The target was a peptidase from the Neisseriaceae. Its binding site combined a helical surface with a run of strands rich in acidic side chains, and the binder was a nanobody (VHH). All structures and binding outcomes described here were computed, and none was measured.

Target sequence: MTLRALSLLAVSAALVSGSLTAAAAPHKHSRAISQAQAVKIAKKRVGGGRVTDIDHSDGRWEIEIRRGCTEYDVDVSSQSGRVIKVDTDNHCDD

Starting nanobody: DVQLQESGGGSVQAGGSLTLSCTASGLGSGIANVGWYRQAPGKERELIATITYDGTTKYKDSVQGRFIITRDNTGDNTKSTVTLQMNRLKPEDTAVYYCNTKSRKRNIETWGQGTRVTVSS

A model of the two together, with the target as the first chain:
């Protein structure tokens, strides 16, 4: 983990270079991944498309994207921005 | 929890303009598609404008050319804004205006409390 991945921290001294360090700050975390950021991540992962649904639950953004006859369900961690899951449903022969 | 709040309603003379805003707060449901509805006294609530996440719009014929829906997806996800610019207002536009969003996956609708618009002749 690079220091730039901890771009916004409270008064905690939990910033470290090159290491994962648990922050000692209160349960409030500095900033979650926004809807706009999650959509950008999801679109990049599947190569573009149109957003057809968005939901947020269980610490993740659930983003449906349609590219032509293919639908993608992309789960993005609201904490880290990591792509947790991609489900693909191809309707090209329907 | 996601909550929607409409603002910008008020009284205006016929021919005037108003700008309504729909602000989403919280991290509950995501906000993909947004609709503006209105309900005039004694009438059923009617859909008048929609905008998709990617900016595609659709309008009811009675407001086409006078109302403009826009959205800003570039802000913080704790505050998302969809705007309805209402121009050349008529007394027939008098209503309570609501914004809504739907999660198709969860079959859930979220509505604002409404903002009143009164257009006097």
């Amino acid at each position: 983990m690079t220091l730039r991945a901890l771009s916004l921290l409270a008064v905690s001294a939990a910033l470290v270079s090159g290491s994962l360090t648990a922050a000692a700050a209160p349960h409030k975390h500095s900033r979650a991944i926004s809807q706009a950021q999650a959509v950008k991540i999801a679109k990049k992962r599947v190569g573009g498309g149109r957003v057809t649904d968005i939901d947020h639950s269980d610490g993740r953004w659930e983003i449906e994207i349609r590219r032509g006859c293919t639908e993608y369900d992309v789960d993005v961690s609201s904490q880290s921005g990591r792509v947790i899951k991609v489900d693909t449903d191809n309707h090209c022969d329907d | 929890d996601v909550q929607l709040q409409e603002s910008g309603g008020g009284s205006v003379q016929a021919g005037g303009s108003l700008t309504l805003s729909c602000t989403a707060s919280g991290l509950g449901s995501g906000i993909a598609n947004v609709g503006w509805y209105r309900q005039a006294p004694g009438k059923e609530r009617e859909l008048i404008a929609t905008i998709t996440y990617d900016g595609t719009t659709k309008y009811k014929d009675s407001v086409q050319g006078r109302f403009i829906i826009t959205r800003d997806n570039t802000g913080d996800n704790t505050k998302s804004t969809v705007t309805l610019q209402m121009n050349r207002l008529k007394p027939e536009d008098t209503a309570v205006y609501y914004c809504n969003t739907k999660s198709r996956k969860r079959n859930i609708e979220t509505w604002g409390q409404g903002t009143r618009v009164t257009v006097s002749s």

Numbering runs sequentially along each chain, without an antibody scheme, and residues belong to the nanobody unless marked as the target's. At the start, CDR1 lay against target Q35, H56 and W61, CDR2 met target V39, K43, V51 and I54, and CDR3 faced the acidic group of target D53, D55 and E62. Each design was built on and compared with the reference, the best design up to that point.

## Design 1

L27M, K105R and R106G together sharply decreased predicted affinity. L27 had rested against target H56 and W61, K105 had formed a salt bridge with target E62, and R106 had paired with target D55 and E62. Glycine could not replace those charge pairs, but the variant had no reliable placement from which to assign blame.

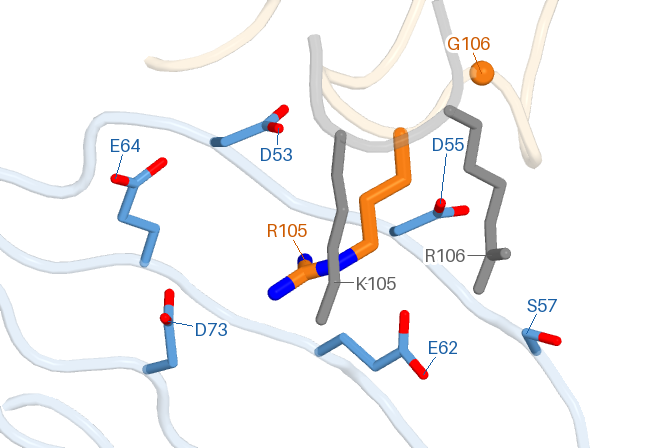
K105R and R106G near target D53, D55 and E62, with old side chains in gray, new ones in orange and target residues in blue. Here and below, any dashes link polar atoms that lie close in one sampled model; the discussion ignores those that don't recur across predictions.

## Design 2

The combination of Y53F, D54S and S103R was strongly disfavored by the calculation, which gave no dependable complex. Y53 had covered target V39, V51 and I54, while D54 had paired with target K43 and S103 had hydrogen-bonded to target D55. Losing the charge at 54 or crowding position 103 could each have contributed.

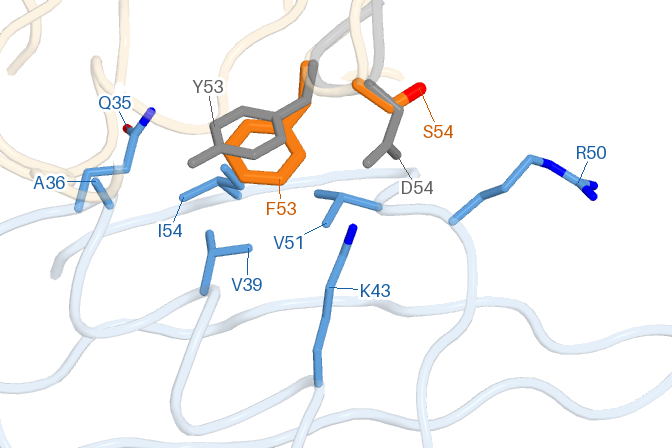
Y53F and D54S, overlaid on the reference pose, near target V39, K43, V51 and I54.

## Design 3

For G28S with R104Y, the predicted effect was negative. Position 28 still only grazed target H56, and Y104 kept the hydrogen bond from its backbone to target D53. The visible loss lay elsewhere, in the hydrogen bond between R106 and target S57, and could not be traced to either substitution.

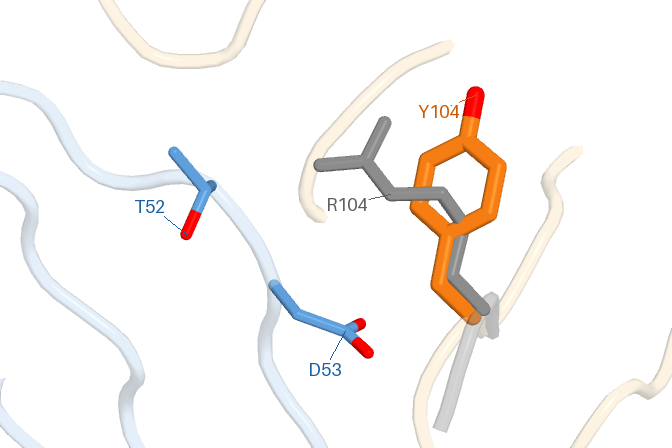
R104Y beside target T52 and D53, with the reference nanobody overlaid on the new pose.

## Design 4

With G30L and A32M, predicted affinity decreased steeply and the binding mode became uncertain. G30 had lightly touched target Q35, W61 and the strand from I54 to H56, while A32 had sat against target D53 and I54. Larger side chains may have found too little room there.

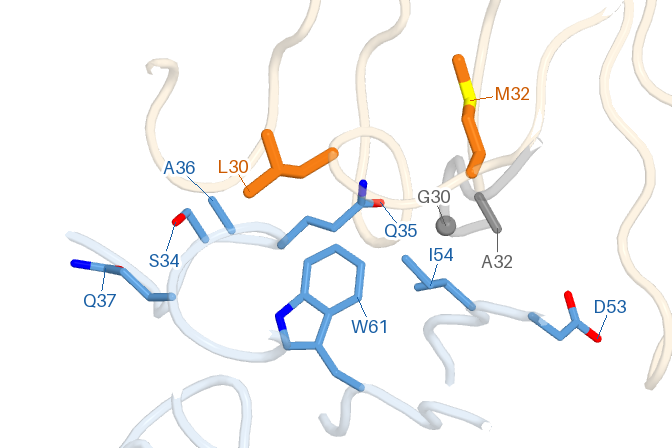
G30L and A32M, superimposed on the reference pose, among target Q35, D53, I54 and W61.

## Design 5

G28K and Y53N had a large negative predicted effect, leaving no trustworthy pose. G28 had only brushed target H56, whereas Y53 had covered a hydrophobic patch. A small, polar asparagine would probably cover that patch poorly, although the lysine might also have interfered.

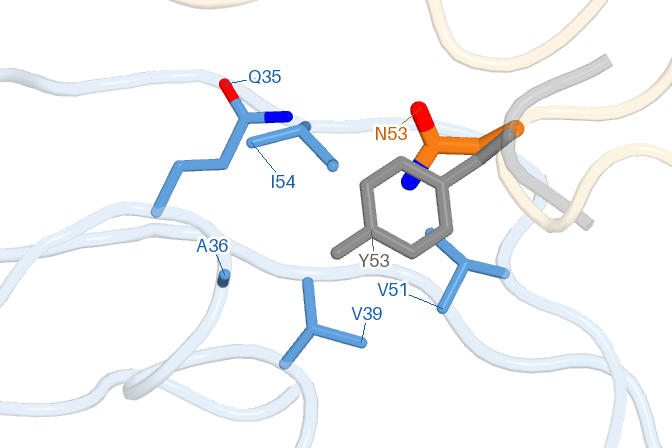
Y53N facing target V39, V51 and I54.

## Design 6

Pairing I31V with R104Y left predicted affinity essentially unchanged. Both positions kept their backbone hydrogen bonds, to target Q35 and D53 respectively, and Y104 also leaned on that aspartate. Bonding through the main chain may explain the tolerance. The starting nanobody remained the reference.

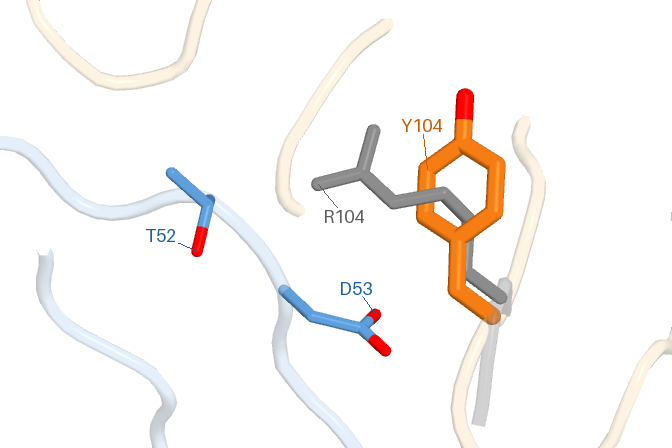
R104Y next to target T52 and D53.

## Design 7

S29R and D54E increased predicted affinity, and both were carried forward. S29 had scarcely reached the target, but R29 formed a salt bridge with target D55 and main-chain hydrogen bonds with target D55 and H56. E54 preserved the salt bridge to target K43 and the hydrogen bond to the backbone of target V51, while its longer side chain also met target R50. Both complemented the local charge, so either could have supplied the gain.

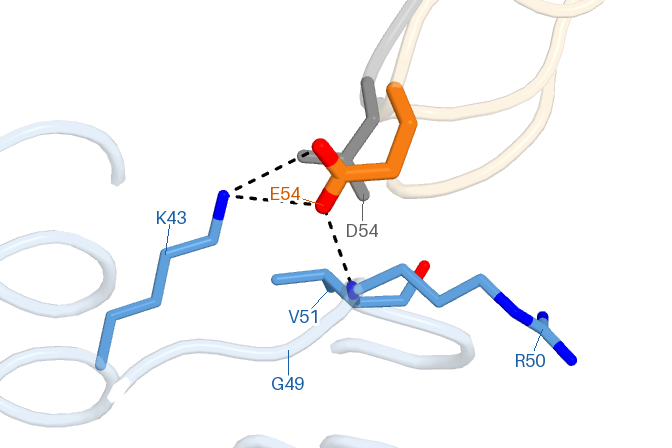
D54E beside target K43, R50 and V51.

## Design 8

Introducing I31N and K105T along with the reversion E54D greatly decreased predicted affinity. No pose could be assigned with confidence. Threonine could not reproduce the salt bridge from K105 to target E62, and aspartate may have given up the contact with target R50. I31 had bonded to target Q35 through its backbone, leaving asparagine's role unclear.

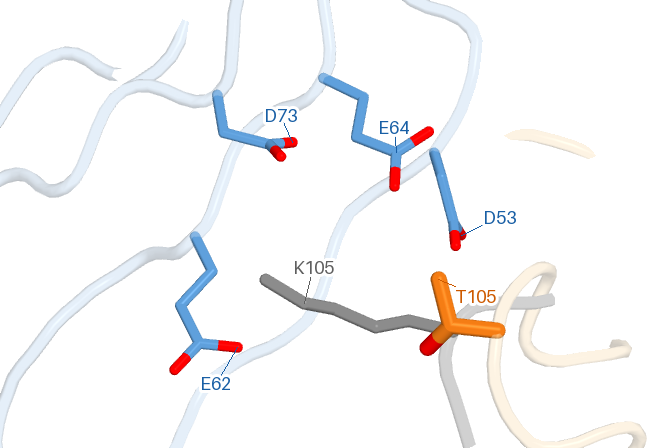
K105T, placed on the reference pose, near target D53, E62 and E64.

## Design 9

G30D with S103T was heavily disfavored by the calculation, and its placement was unreliable. Aspartate put bulk and negative charge where glycine had skimmed target I54, H56 and W61, close to the acidic strand. Threonine could in principle have kept serine's hydrogen bond to target D55, making G30D the likelier, though unproven, cause.

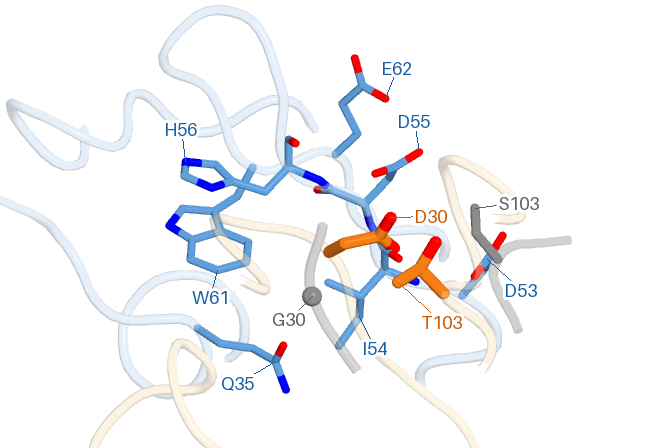
G30D and S103T, overlaid on the reference pose, near target Q35, D55, H56 and W61.

## Design 10

The predicted effect of I31V, S103Y and R106G was strongly negative, with no convincing complex. Since valine had been tolerated in design 6, suspicion fell on CDR3. Glycine removed the side chain that had bonded to target D55 and S57, and tyrosine may have been too large for serine's place beside target D55.

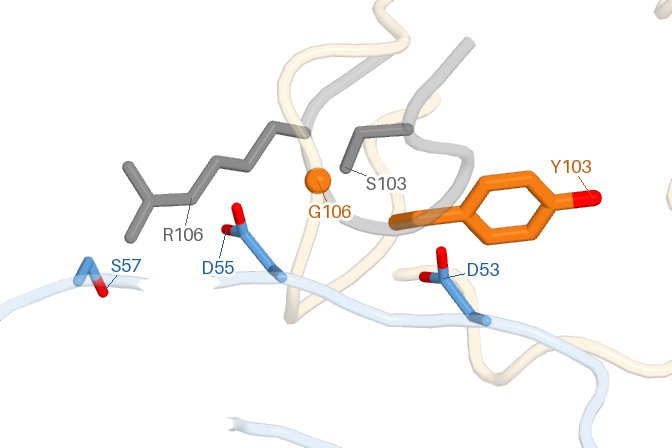
R106G and S103Y near target D53, D55 and S57.

## Design 11

After G30T, S103A and R104I, predicted affinity decreased markedly. T30 gained a hydrogen bond to target Q35 and contact with target W61, while A103 traded its hydrogen bond to target D55 for packing. In the reference, R104 had reached target E64 and the backbone of target T52, and isoleucine lost both interactions. Elsewhere, A32 lost its contact with target D53 and R29 its main-chain bond to target H56. New contacts from N33 and E54 apparently did not compensate.

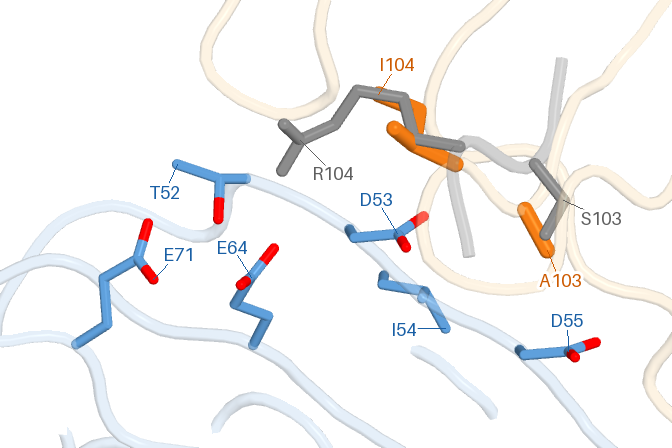
R104I and S103A beside target T52, D53, D55 and E64.

## Design 12

Y53F and S103R, this time with the acid at 54 intact, were strongly disfavored by the calculation. The pose was unresolved. Arginine's charge might have seemed suited to target D55, but its length may not have fitted where serine had sat. Removing the hydroxyl from Y53 was an equally open explanation.

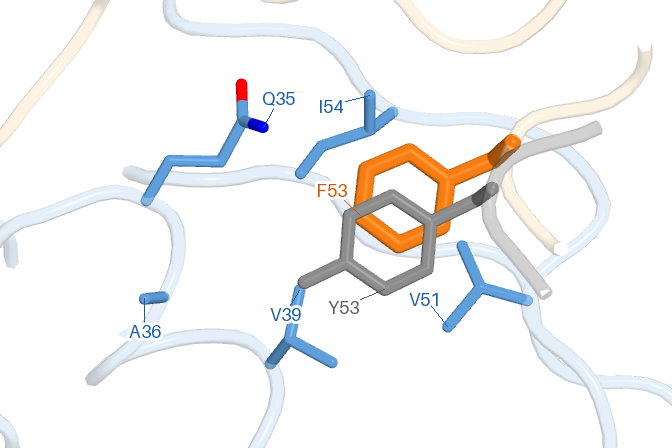
Y53F against target V39, V51 and I54.

## Design 13

I31Y plus Y53M produced a large decrease in predicted affinity and no credible binding geometry. Methionine kept hydrophobic character but lacked the flat ring that had covered target V39, V51 and I54. A bulky tyrosine at 31 might also have displaced the backbone that bonded to target Q35.

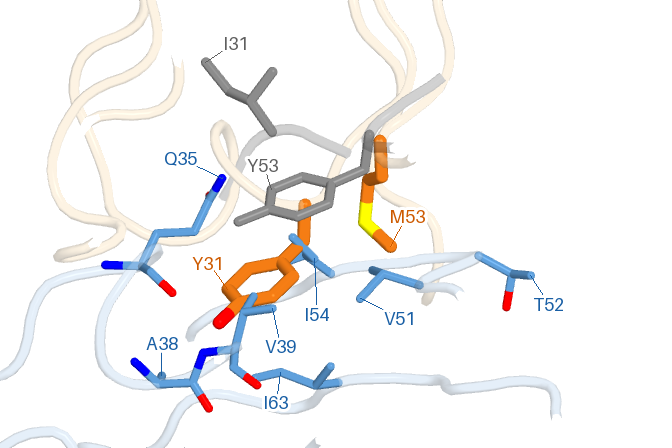
Y53M and I31Y, superimposed on the reference pose, near target Q35, V39, V51 and I54.

## Design 14

For R29L with Y53F, the predicted effect was severely negative, and the orientation was uncertain. Leucine could not maintain arginine's salt bridge to target D55. Phenylalanine retained a ring for the hydrophobic patch, yet every design containing it had fared badly, hinting that the tyrosine hydroxyl mattered. The contacts did not show why.

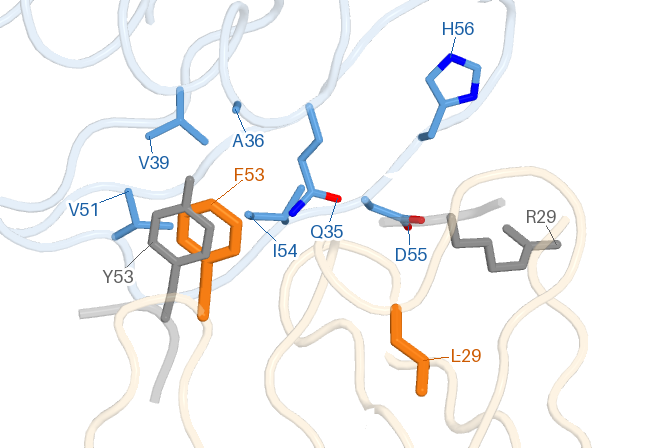
Y53F and R29L near target V39, V51, I54 and D55.

## Design 15

R104K and R106Y were favored by the calculation and entered the reference. K104 kept the contacts with target D53 and formed salt bridges with target E64 and, newly, E71. Y106 gave up arginine's salt bridge to target D55 but still lay against that residue, and it both touched and hydrogen-bonded to target E62. A positive charge at 106 thus appeared dispensable when packing and a hydrogen-bond donor remained.

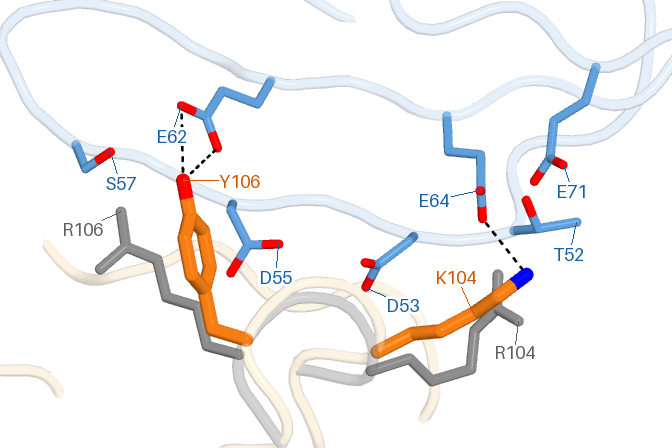
R104K and R106Y among target D53, D55, E62, E64 and E71.

## Design 16

With G28D, I31V and S103V, predicted affinity increased, and all three were kept. D28 only grazed target H56, where glycine had by then made a backbone hydrogen bond, and V31 retained the bond to target Q35. V103 replaced serine's hydrogen bond to target D55 with packing. The backbone of G30 gained a bond to target D55 as R29 lost one to target H56. These exchanges did not clearly explain the gain.

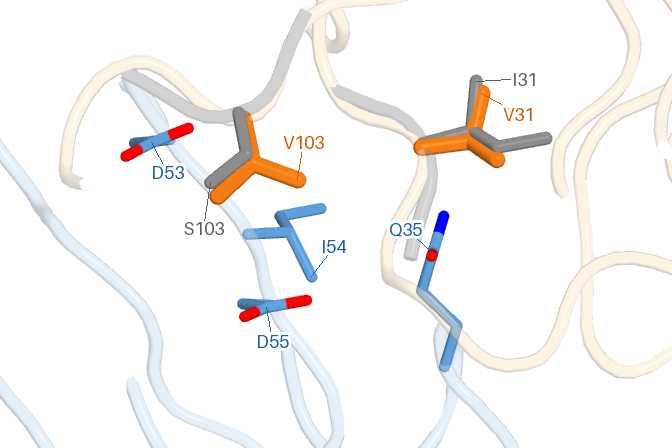
S103V and I31V near target Q35, D53, I54 and D55.

## The resulting nanobody

Design 16 was the best overall, with predicted affinity far above that of the start and a confidently modelled interface. It carried G28D, S29R, I31V, D54E, S103V, R104K and R106Y.

Final sequence: DVQLQESGGGSVQAGGSLTLSCTASGLDRGVANVGWYRQAPGKERELIATITYEGTTKYKDSVQGRFIITRDNTGDNTKSTVTLQMNRLKPEDTAVYYCNTKVKKYNIETWGQGTRVTVSS

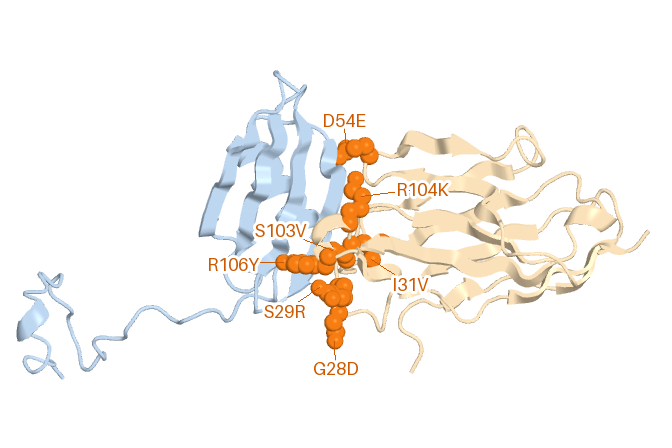
The final complex, with the target in pale blue, the nanobody in pale orange and side chains that differ from the start as orange spheres.

## What the target asked of a binder

The predictions favored basic and hydrogen-bonding side chains along the acidic strands: R29 against target D55, K104 at target D53, and K105 and Y106 at target E62. In CDR2 they favored tyrosine at 53 over target V39, V51 and I54, and glutamate at 54 beside target K43 and R50. Compact residues suited the close approaches, namely G30, A32, valine or isoleucine at 31, and valine or serine at 103.

The calculation disfavored designs that added a side chain at 30, put bulky residues at 31, 32 or 103, replaced Y53 or K105, removed the acid at 54, placed aliphatic residues at 29 or 104, or cut 106 back to glycine. Because substitutions always came in combination, each of these preferences remained an inference.